Researcher: A histidine sits in a loop in the middle of this site, with an arginine on one side and a leucine on the other. It belongs to our target, an HTH gntR-type domain-containing protein from Pseudomonadota.

The target sequence is: MKLPVLDPIQRESVAEQVARRILDLVVARHLRPGDQLPPERDLAESLGVSRPSVREAIKGLAILGVVRSRQGGGHVVSALDAEALLGPIRFFVSLEPSNIRALYDARSLIESDVARRAAVNMSDVALDGLEAILDGQAGTLTDPTAFRASDYAFHEAIWEGCGNPYLQRIGESLNVLGLEVRKRASETPGVLERSLRDHRELLAALRAGDPEAAARAAAAHMRNVYRSTVGEEDE

The starting nanobody is: QVQLVESGGGLVQAGGSLRLSCAASGIISSFKNMAWYRQDPGKQRALVARIYNDGWLNYDDSVKGRFTISRDNAKNTVHLQMNSLKPEDTAVYYCNAFSISKLAEYWGQGTQVTVSS

In silico complex, binder last:
């Protein structure tokens, strides 16, 4: 019997050790949200390490959303809320195409169920509100920033309309994870027009009170958003 | 270089009171926070109470209303007033202090508190 080939044991870098110590102090509640870290020079001196190692550690913690730069210089422990901690995950989503696909697989599952429930639960007044959002959206097809704001408002109303506060929260969180990557795609010709068409098909299914049609329209919209995000467009 | 020395532990009957004290010595003149932890046999140390340099307090739920942490900046000491003691409060109590400039924790040797029923 042969032993499998083992990977070499990897040692933590000095920067990783500094980052881990800071993270451990946050977990231990020695450092609170809003607490300012000592200057990088002072940390390097106190820890007996190079300033570049401290800088690298702090940059790593900033990417993870554990610390942030403060106005006027220096670094503070972040609020450690969902916004602070989810922001860095958007960066990791954009690093590998499979991460983006996995995100949109999850979005498709959640948005389909949200739409299914919204088809049963949303009132005519709420549906009129969605129509008003889409009417305004048609005037923003050459303004991606305005389109994105109305896009969020449209989806927010549907998440709320599904009647399940946990699905609402999950849908919102998954949308936030994809925002930065989607900004670039929204500047590609034709993408905003396709999204508006998808939104109108979804609204039509919601007005019909047809849960399965609404779920299909939401899933189709997620597929189109995914394809435009990664640059895989159908001819 | 930094020493934390606890005192005030001992044996007391249920319902009684004890006052734990911890004196910090060494070259560090201030700490971001000071705290009391306890350790039950075979378990990890657990936070009992913490006081920050801005006066903010944090207590474990099991001791709220019974224990009071306080700090004497002039003497660089921290105290834990332990009232209405229960047998469940029996443990070794440790003083803890944190220096943000050194990014370091310091621990005392511990003091035994025993509450008889």
């Amino acid at each position: 019997m042969k032993l499998p080939v083992l990977d070499p044991i990897q040692r933590e870098s000095v920067a990783e050790q500094v980052a881990r110590r800071i993270l451990d102090l946050v977990v231990a509640r020695h450092l609170r949200p809003g607490d300012q870290l000592p200057p990088e020079r002072d940390l390097a001196e106190s820890l007996g390490v190079s300033r570049p190692s401290v800088r690298e550690a702090i940059k790593g913690l900033a990417i993870l959303g554990v610390v942030r730069s403060r106005q006027g210089g220096g670094h503070v422990v972040s609020a450690l809320d969902a916004e602070a901690l989810l922001g860095p995950i958007r960066f990791f989503v954009s690093l590998e195409p499979s991460n983006i696909r996995a995100l949109y697989d999850a979005r498709s599952l959640i948005e389909s169920d949200v739409a299914r429930r919204a088809a049963v639960n949303m009132s005519d007044v709420a549906l009129d509100g969605l129509e008003a959002i889409l009417d305004g959206q048609a005037g923003t097809l050459t303004d991606p920033t305005a389109f994105r704001a109305s896009d969020y408002a449209f989806h927010e109303a549907i998440w709320e309309g599904c009647g399940n506060p946990y699905l609402q929260r999950i849908g919102e969180s998954l949308n936030v994870l994809g925002l930065e990557v989607r900004k670039r795609a929204s500047e590609t010709p034709g993408v905003l027009e396709r999204s508006l068409r998808d939104h109108r098909e979804l609204l039509a299914a919601l007005r019909a009170g047809d849960p399965e049609a609404a779920a299909r329209a939401a899933a189709a919209h997620m597929r189109n958003v995914y394809r435009s995000t990664v640059g895989e467009e159908d001819e | 270089q930094v020493q934390l020395v606890e005192s005030g532990g001992g044996l007391v009957q249920a319902g009684g009171s004890l006052r734990l004290s911890c004196a910090a010595s060494g070259i560090i003149s201030s700490f971001k926070n000071m705290a009391w932890y306890r350790q039950d046999p075979g378990k990890q140390r657990a936070l009992v109470a913490r006081i920050y340099n801005d006066g903010w307090l944090n207590y474990d739920d099991s001791v709220k209303g019974r224990f009071t942490i306080s700090r004497d900046n002039a003497k660089n000491t921290v105290h834990l007033q332990m009232n209405s003691l229960k047998p469940e409060d029996t443990a070794v109590y440790y003083c803890n202090a944190f220096s943000i400039s050194k990014l370091a924790e310091y621990w005392g040797q511990g003091t035994q508190v025993t509450v008889s029923s």

How do they meet?

Modeller: Every structure and binding outcome here is a prediction, with no measured affinity behind it. Numbering is sequential along each chain and follows no antibody scheme. That histidine, target His30, meets binder Asn33, Phe98 and Glu105. Nearby, binder Asp54 and Lys32 form salt bridges with target Arg32 and Asp35, respectively. The nanobody's CDR3 loop covers a hydrophobic patch made of target Leu25, Leu31, Pro38, Leu43 and Leu47.

Researcher: Call the best design at any point the parent sequence, and compare each new one with it. What does Arg50Glu do in the binder's CDR2?

Modeller: It is predicted to bind worse. Arg50 donates a hydrogen bond to the backbone of target Ala28, which a charged glutamate cannot do. That may be the cause, but this design has no reliable pose from which to read new contacts. Arg50 stays.

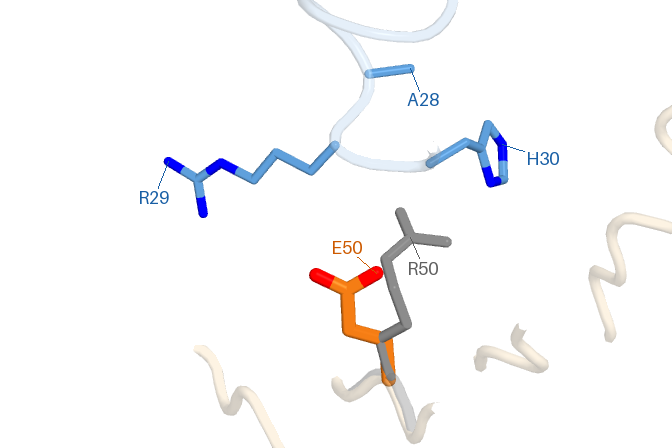
Arg50Glu is laid onto the parent's pose beside target Ala28, Arg29 and His30, with the old side chain gray, the new one orange and target residues blue. Here and below, any dashes link polar atoms that lie close in one sampled model; some don't hold up in repeat predictions, and the text doesn't count them.

Researcher: And Trp56Asp, also in CDR2?

Modeller: This design is predicted to bind better and becomes the parent sequence. The tryptophan only grazes target Arg32, whereas aspartate forms a salt bridge with it, alongside binder Asp54. The added charge pairing seems to outweigh the loss of packing between binder Ile100 and target Pro38.

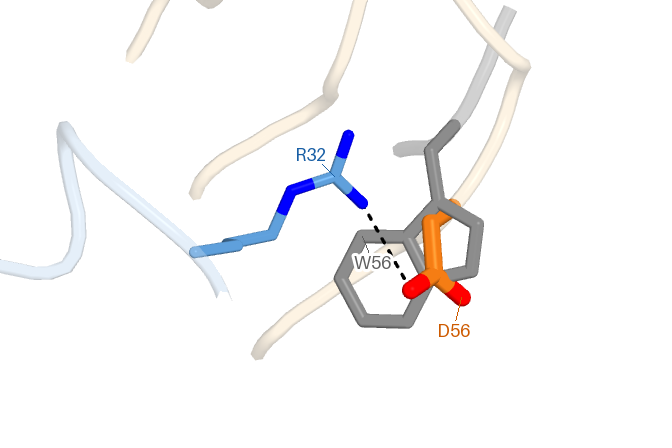
Trp56Asp is shown beside target Arg32.

Researcher: What about Lys32Arg in CDR1?

Modeller: Predicted binding is about the same, so the lysine remains. Either side chain forms a salt bridge with target Asp35 while lying near the like charge of the target's own Arg32. Arginine adds some packing against Asp35 but leaves that balance of attraction and repulsion in place.

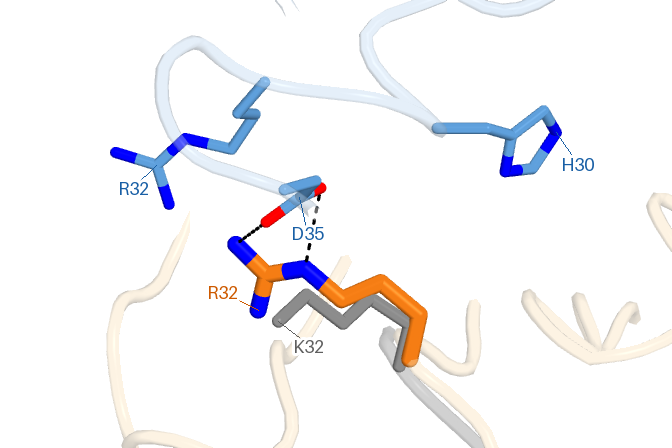
The binder's Lys32Arg is shown with target His30, Arg32 and Asp35.

Researcher: How does Asp54Glu in CDR2 fare?

Modeller: It comes out level with the parent sequence in predicted binding. The longer acid keeps the salt bridge to target Arg32 and also comes near the negative charge of target Asp35. The extra reach brings no evident benefit, and Asp54 is kept.

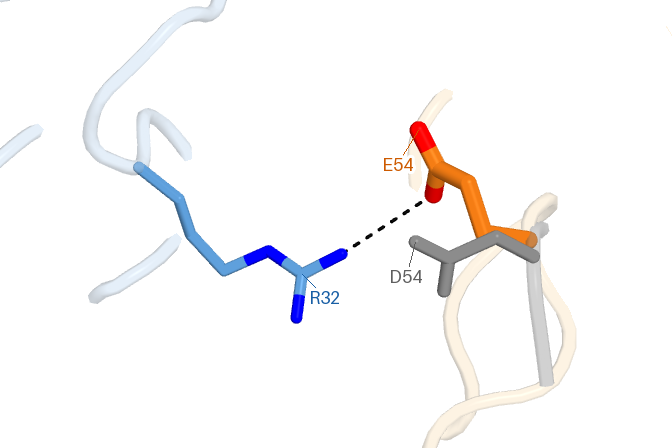
Asp54Glu is shown next to target Arg32.

Researcher: In CDR3, what happens with Phe98Tyr?

Modeller: The design is predicted to bind far worse, and Phe98 stays. The phenylalanine ring rests against target Leu25, His30 and Leu31. Tyrosine adds only a hydroxyl, which may lack room or a hydrogen-bond partner there. That is an inference, since the design cannot be placed on the target with confidence.

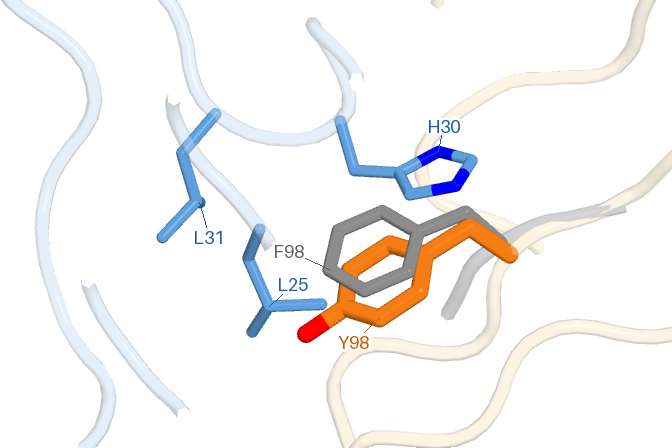
Phe98Tyr is shown with target Leu25, His30 and Leu31.

Researcher: And Asn58Trp, back in CDR2?

Modeller: No real change in binding is predicted. Asparagine hardly reaches target Arg29, while tryptophan lies against it, as binder Arg50 now does too. Elsewhere, binder Ile100 regains target Pro38, but both Ile100 and Phe98 lose target Leu31. The gains and losses may cancel, and the substitution is not carried forward.

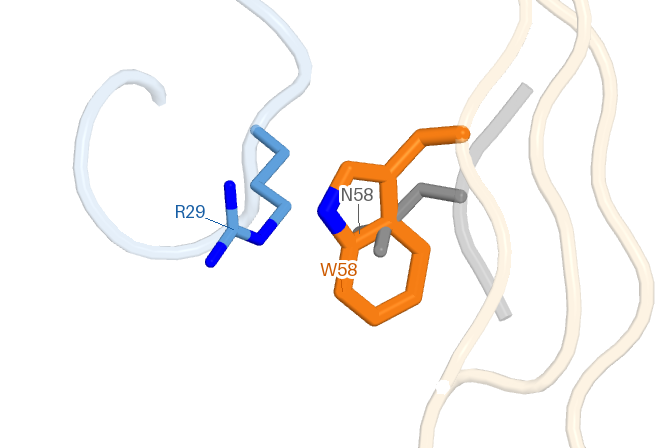
Asn58Trp is shown beside target Arg29.

Researcher: What does Phe98Met give?

Modeller: It is predicted to bind about as well as the parent sequence. Methionine covers the same target residues, Leu25, His30 and Leu31, suggesting that a flexible nonpolar chain can stand in for the ring. Binder Ile100 picks up target Pro38, and binder Lys102 gains hydrogen bonds with target Arg21 and the Ser46 backbone. These bring no net advantage, so Phe98 remains.

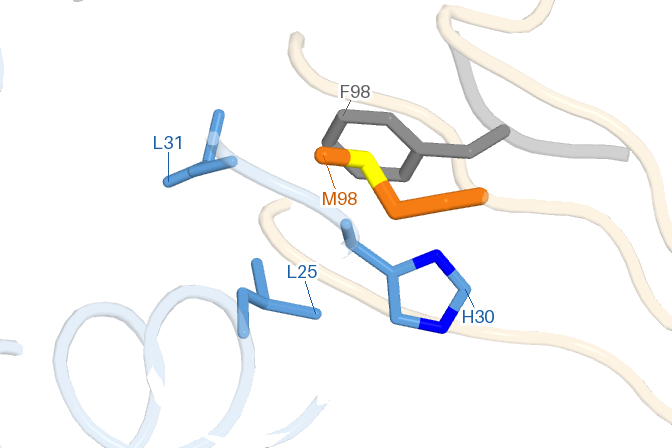
Phe98Met is shown against target Leu25, His30 and Leu31.

Researcher: Further along CDR3, what about Leu103Ala?

Modeller: Worse binding is predicted, so the parent sequence stands. Leucine packs against target Leu25 and Leu43, both in helices. Alanine instead touches target Pro38 and makes a backbone hydrogen bond to Ser46. Binder Ile100 also gains Pro38, while it and Phe98 lose target Leu31. A methyl group is probably too small to fill this hydrophobic space.

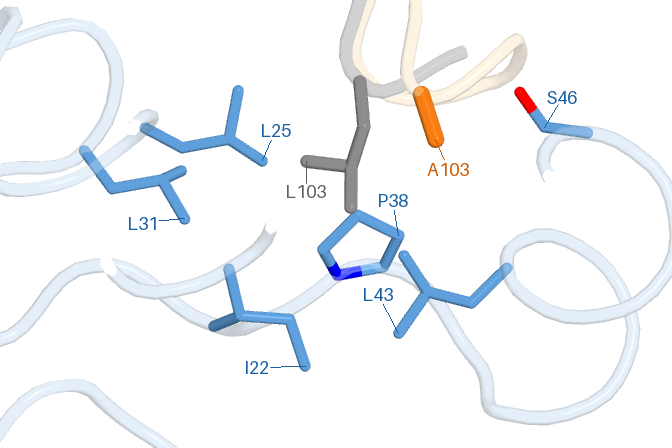
Leu103Ala is shown among target residues including Leu25, Pro38, Leu43 and Ser46.

Researcher: And Leu103Phe?

Modeller: That design is predicted to bind better, and it is the new parent sequence. Phenylalanine keeps target Leu25 and Leu43, extends to Ile22, Leu31, Pro38 and Leu47, and hydrogen-bonds through its backbone to Arg21. Binder Phe98 and Ile100 again give up target Leu31, and Ile100 gains Pro38. Those same shifts accompany alanine, so the benefit more likely comes from the ring filling the patch.

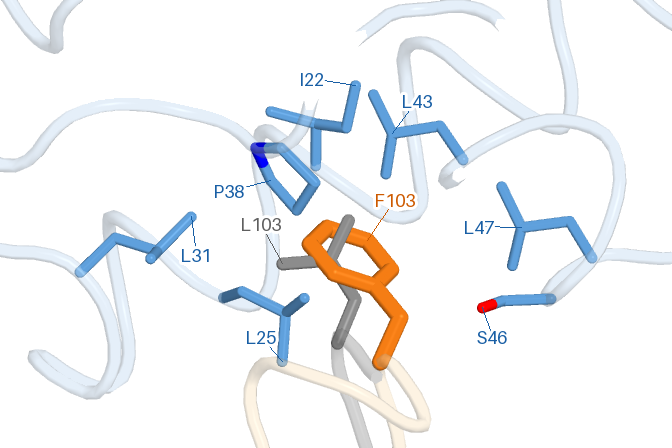
Leu103Phe is shown among target residues including Ile22, Leu25, Leu31, Pro38, Leu43 and Leu47.

Researcher: How does Phe103Trp compare with that?

Modeller: It is predicted to bind far worse. Tryptophan still meets target Leu25, Pro38, Leu43 and Leu47, but loses Ile22, Leu31 and the hydrogen bond to Arg21. The larger indole apparently cannot settle where the phenyl ring does. Phe103 is retained.

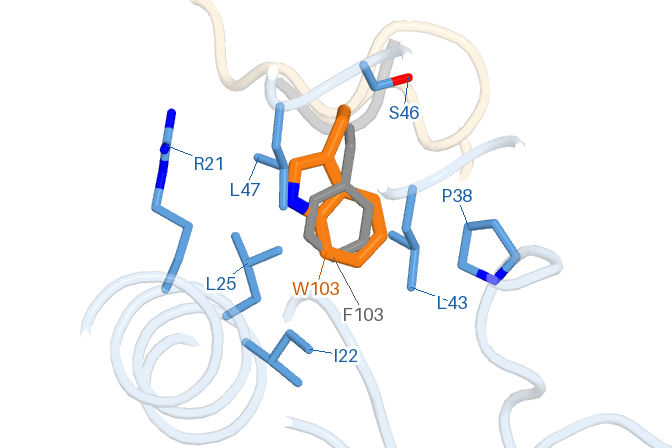
Phe103Trp is shown with target residues including Arg21, Ile22, Leu25, Pro38, Leu43 and Leu47.

Researcher: What is the result for Phe98Leu?

Modeller: Predicted binding is much worse, and Phe98 stays. Both side chains touch target Leu25 and His30, so the contacts do not explain the drop. Branched leucine may fit less well than a flat ring or flexible methionine, although the methionine result comes from a parent sequence with Leu103.

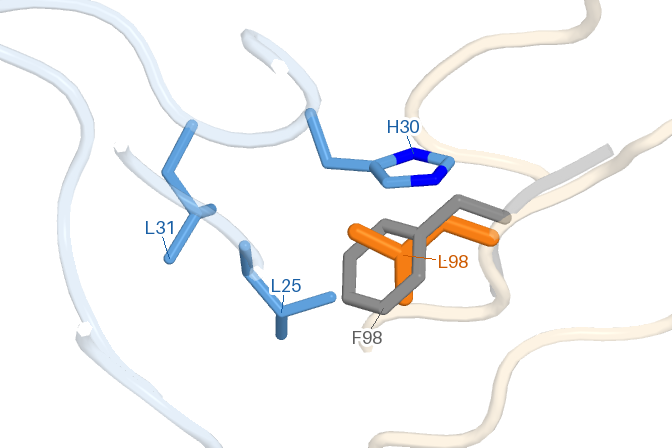
Phe98Leu is shown with target Leu25, His30 and Leu31.

Researcher: What about Asn33Asp+Asp56Glu, spanning CDR1 and CDR2?

Modeller: Together they give a design predicted to bind better, and both enter the parent sequence. Asp33 keeps the asparagine's packing and hydrogen bond with the target His30 side chain, but loses the bond to its backbone. Glu56 preserves the salt bridge to target Arg32. Binder Arg50 also loses a hydrogen bond that it makes to His30 in the previous parent. These contacts do not account for the gain. An acid beside the histidine or a longer reach toward the arginine could help, but neither substitution can be credited alone.

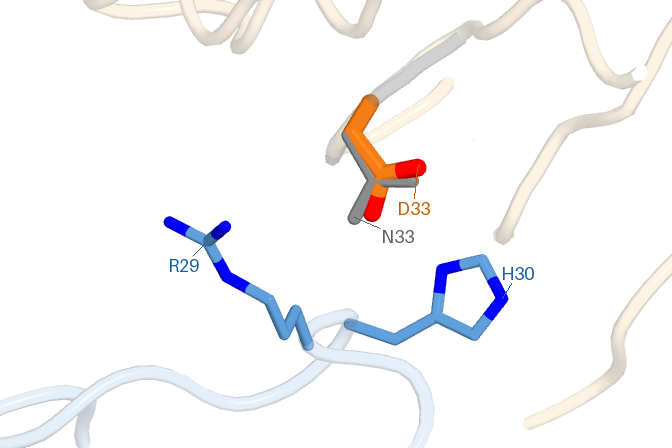
Asn33Asp is shown beside target Arg29 and His30.

Researcher: And Asn58Ser in CDR2?

Modeller: It leaves predicted binding essentially unchanged, so Asn58 is kept. Asparagine only brushes target Arg29, and serine makes no lasting contact with the target. With tryptophan also neutral here, the position appears to contribute little.

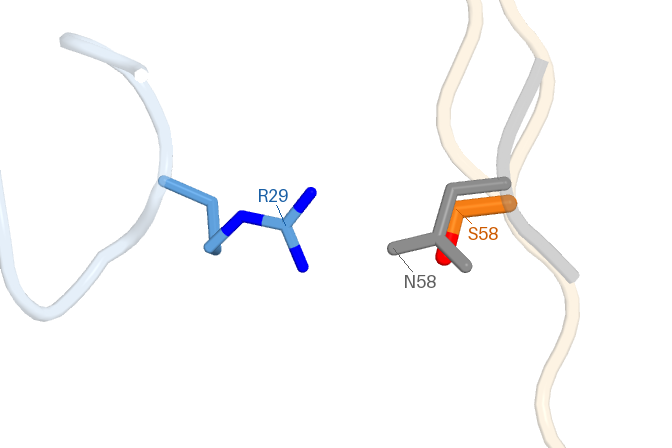
Asn58Ser is shown near target Arg29.

Researcher: What does Phe98Gln+Phe103Ile do in CDR3?

Modeller: The design is predicted to bind far worse, and neither substitution is kept. In the parent sequence, Phe98 covers target Leu25 and His30, while Phe103 spans the hydrophobic patch. No dependable pose emerges for their replacements. Trading the rings for a polar amide and a smaller branched chain plausibly weakens the packing, but the effects cannot be separated.

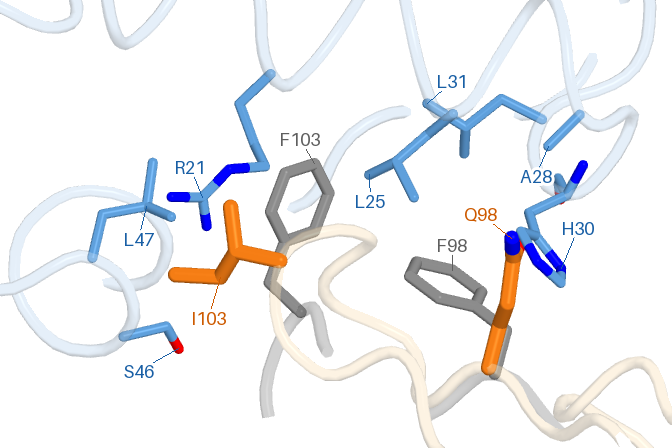
Phe98Gln+Phe103Ile is laid onto the parent's pose near target residues including Leu25, His30, Leu31 and Leu47.

Researcher: Which design is best overall?

Modeller: The one carrying Asn33Asp+Trp56Glu+Leu103Phe relative to the start. It is predicted to bind far better than the starting nanobody, with moderate confidence in its modelled interface.

Its sequence is: QVQLVESGGGLVQAGGSLRLSCAASGIISSFKDMAWYRQDPGKQRALVARIYNDGELNYDDSVKGRFTISRDNAKNTVHLQMNSLKPEDTAVYYCNAFSISKFAEYWGQGTQVTVSS

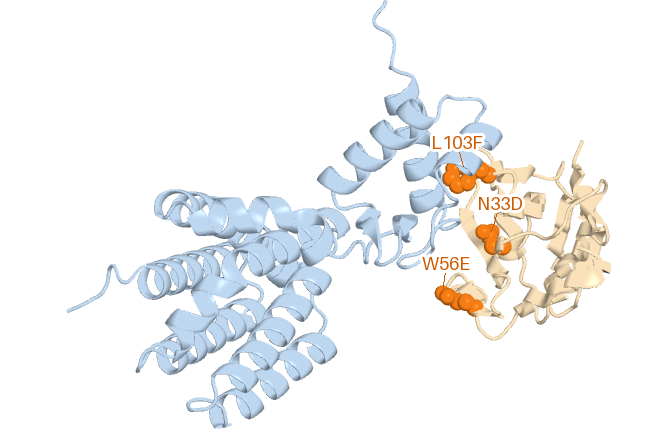
The whole final complex is shown with the target pale blue, the binder pale orange and the side chains of Asn33Asp+Trp56Glu+Leu103Phe as orange spheres.

Researcher: So what does this target want from a binder?

Modeller: The predictions favor closely fitted nonpolar side chains in CDR3. Phenylalanine suits binder position 103, over the target's leucine-rich patch, with binder Ile100 against target Pro38. Position 98 also favors phenylalanine, with methionine tolerated at least alongside Leu103.

Around that core, they favor polar partners for the target's loop: aspartate or glutamate at binder positions 54 and 56 for target Arg32, lysine or arginine at binder position 32 for target Asp35, and hydrogen-bonding side chains such as binder Asp33 and Glu105 for target His30. Binder Arg50 and Tyr52 hold the target backbone at Ala28 and Arg29, and the backbone of binder Ser101 bonds to target Ser46. Position 58 can vary.

The things to avoid, on these predictions, are glutamate at 50, tyrosine or leucine at 98, alanine or tryptophan at 103, and Gln98 paired with Ile103. On the hydrophobic patch, size and shape appear to matter as much as being nonpolar.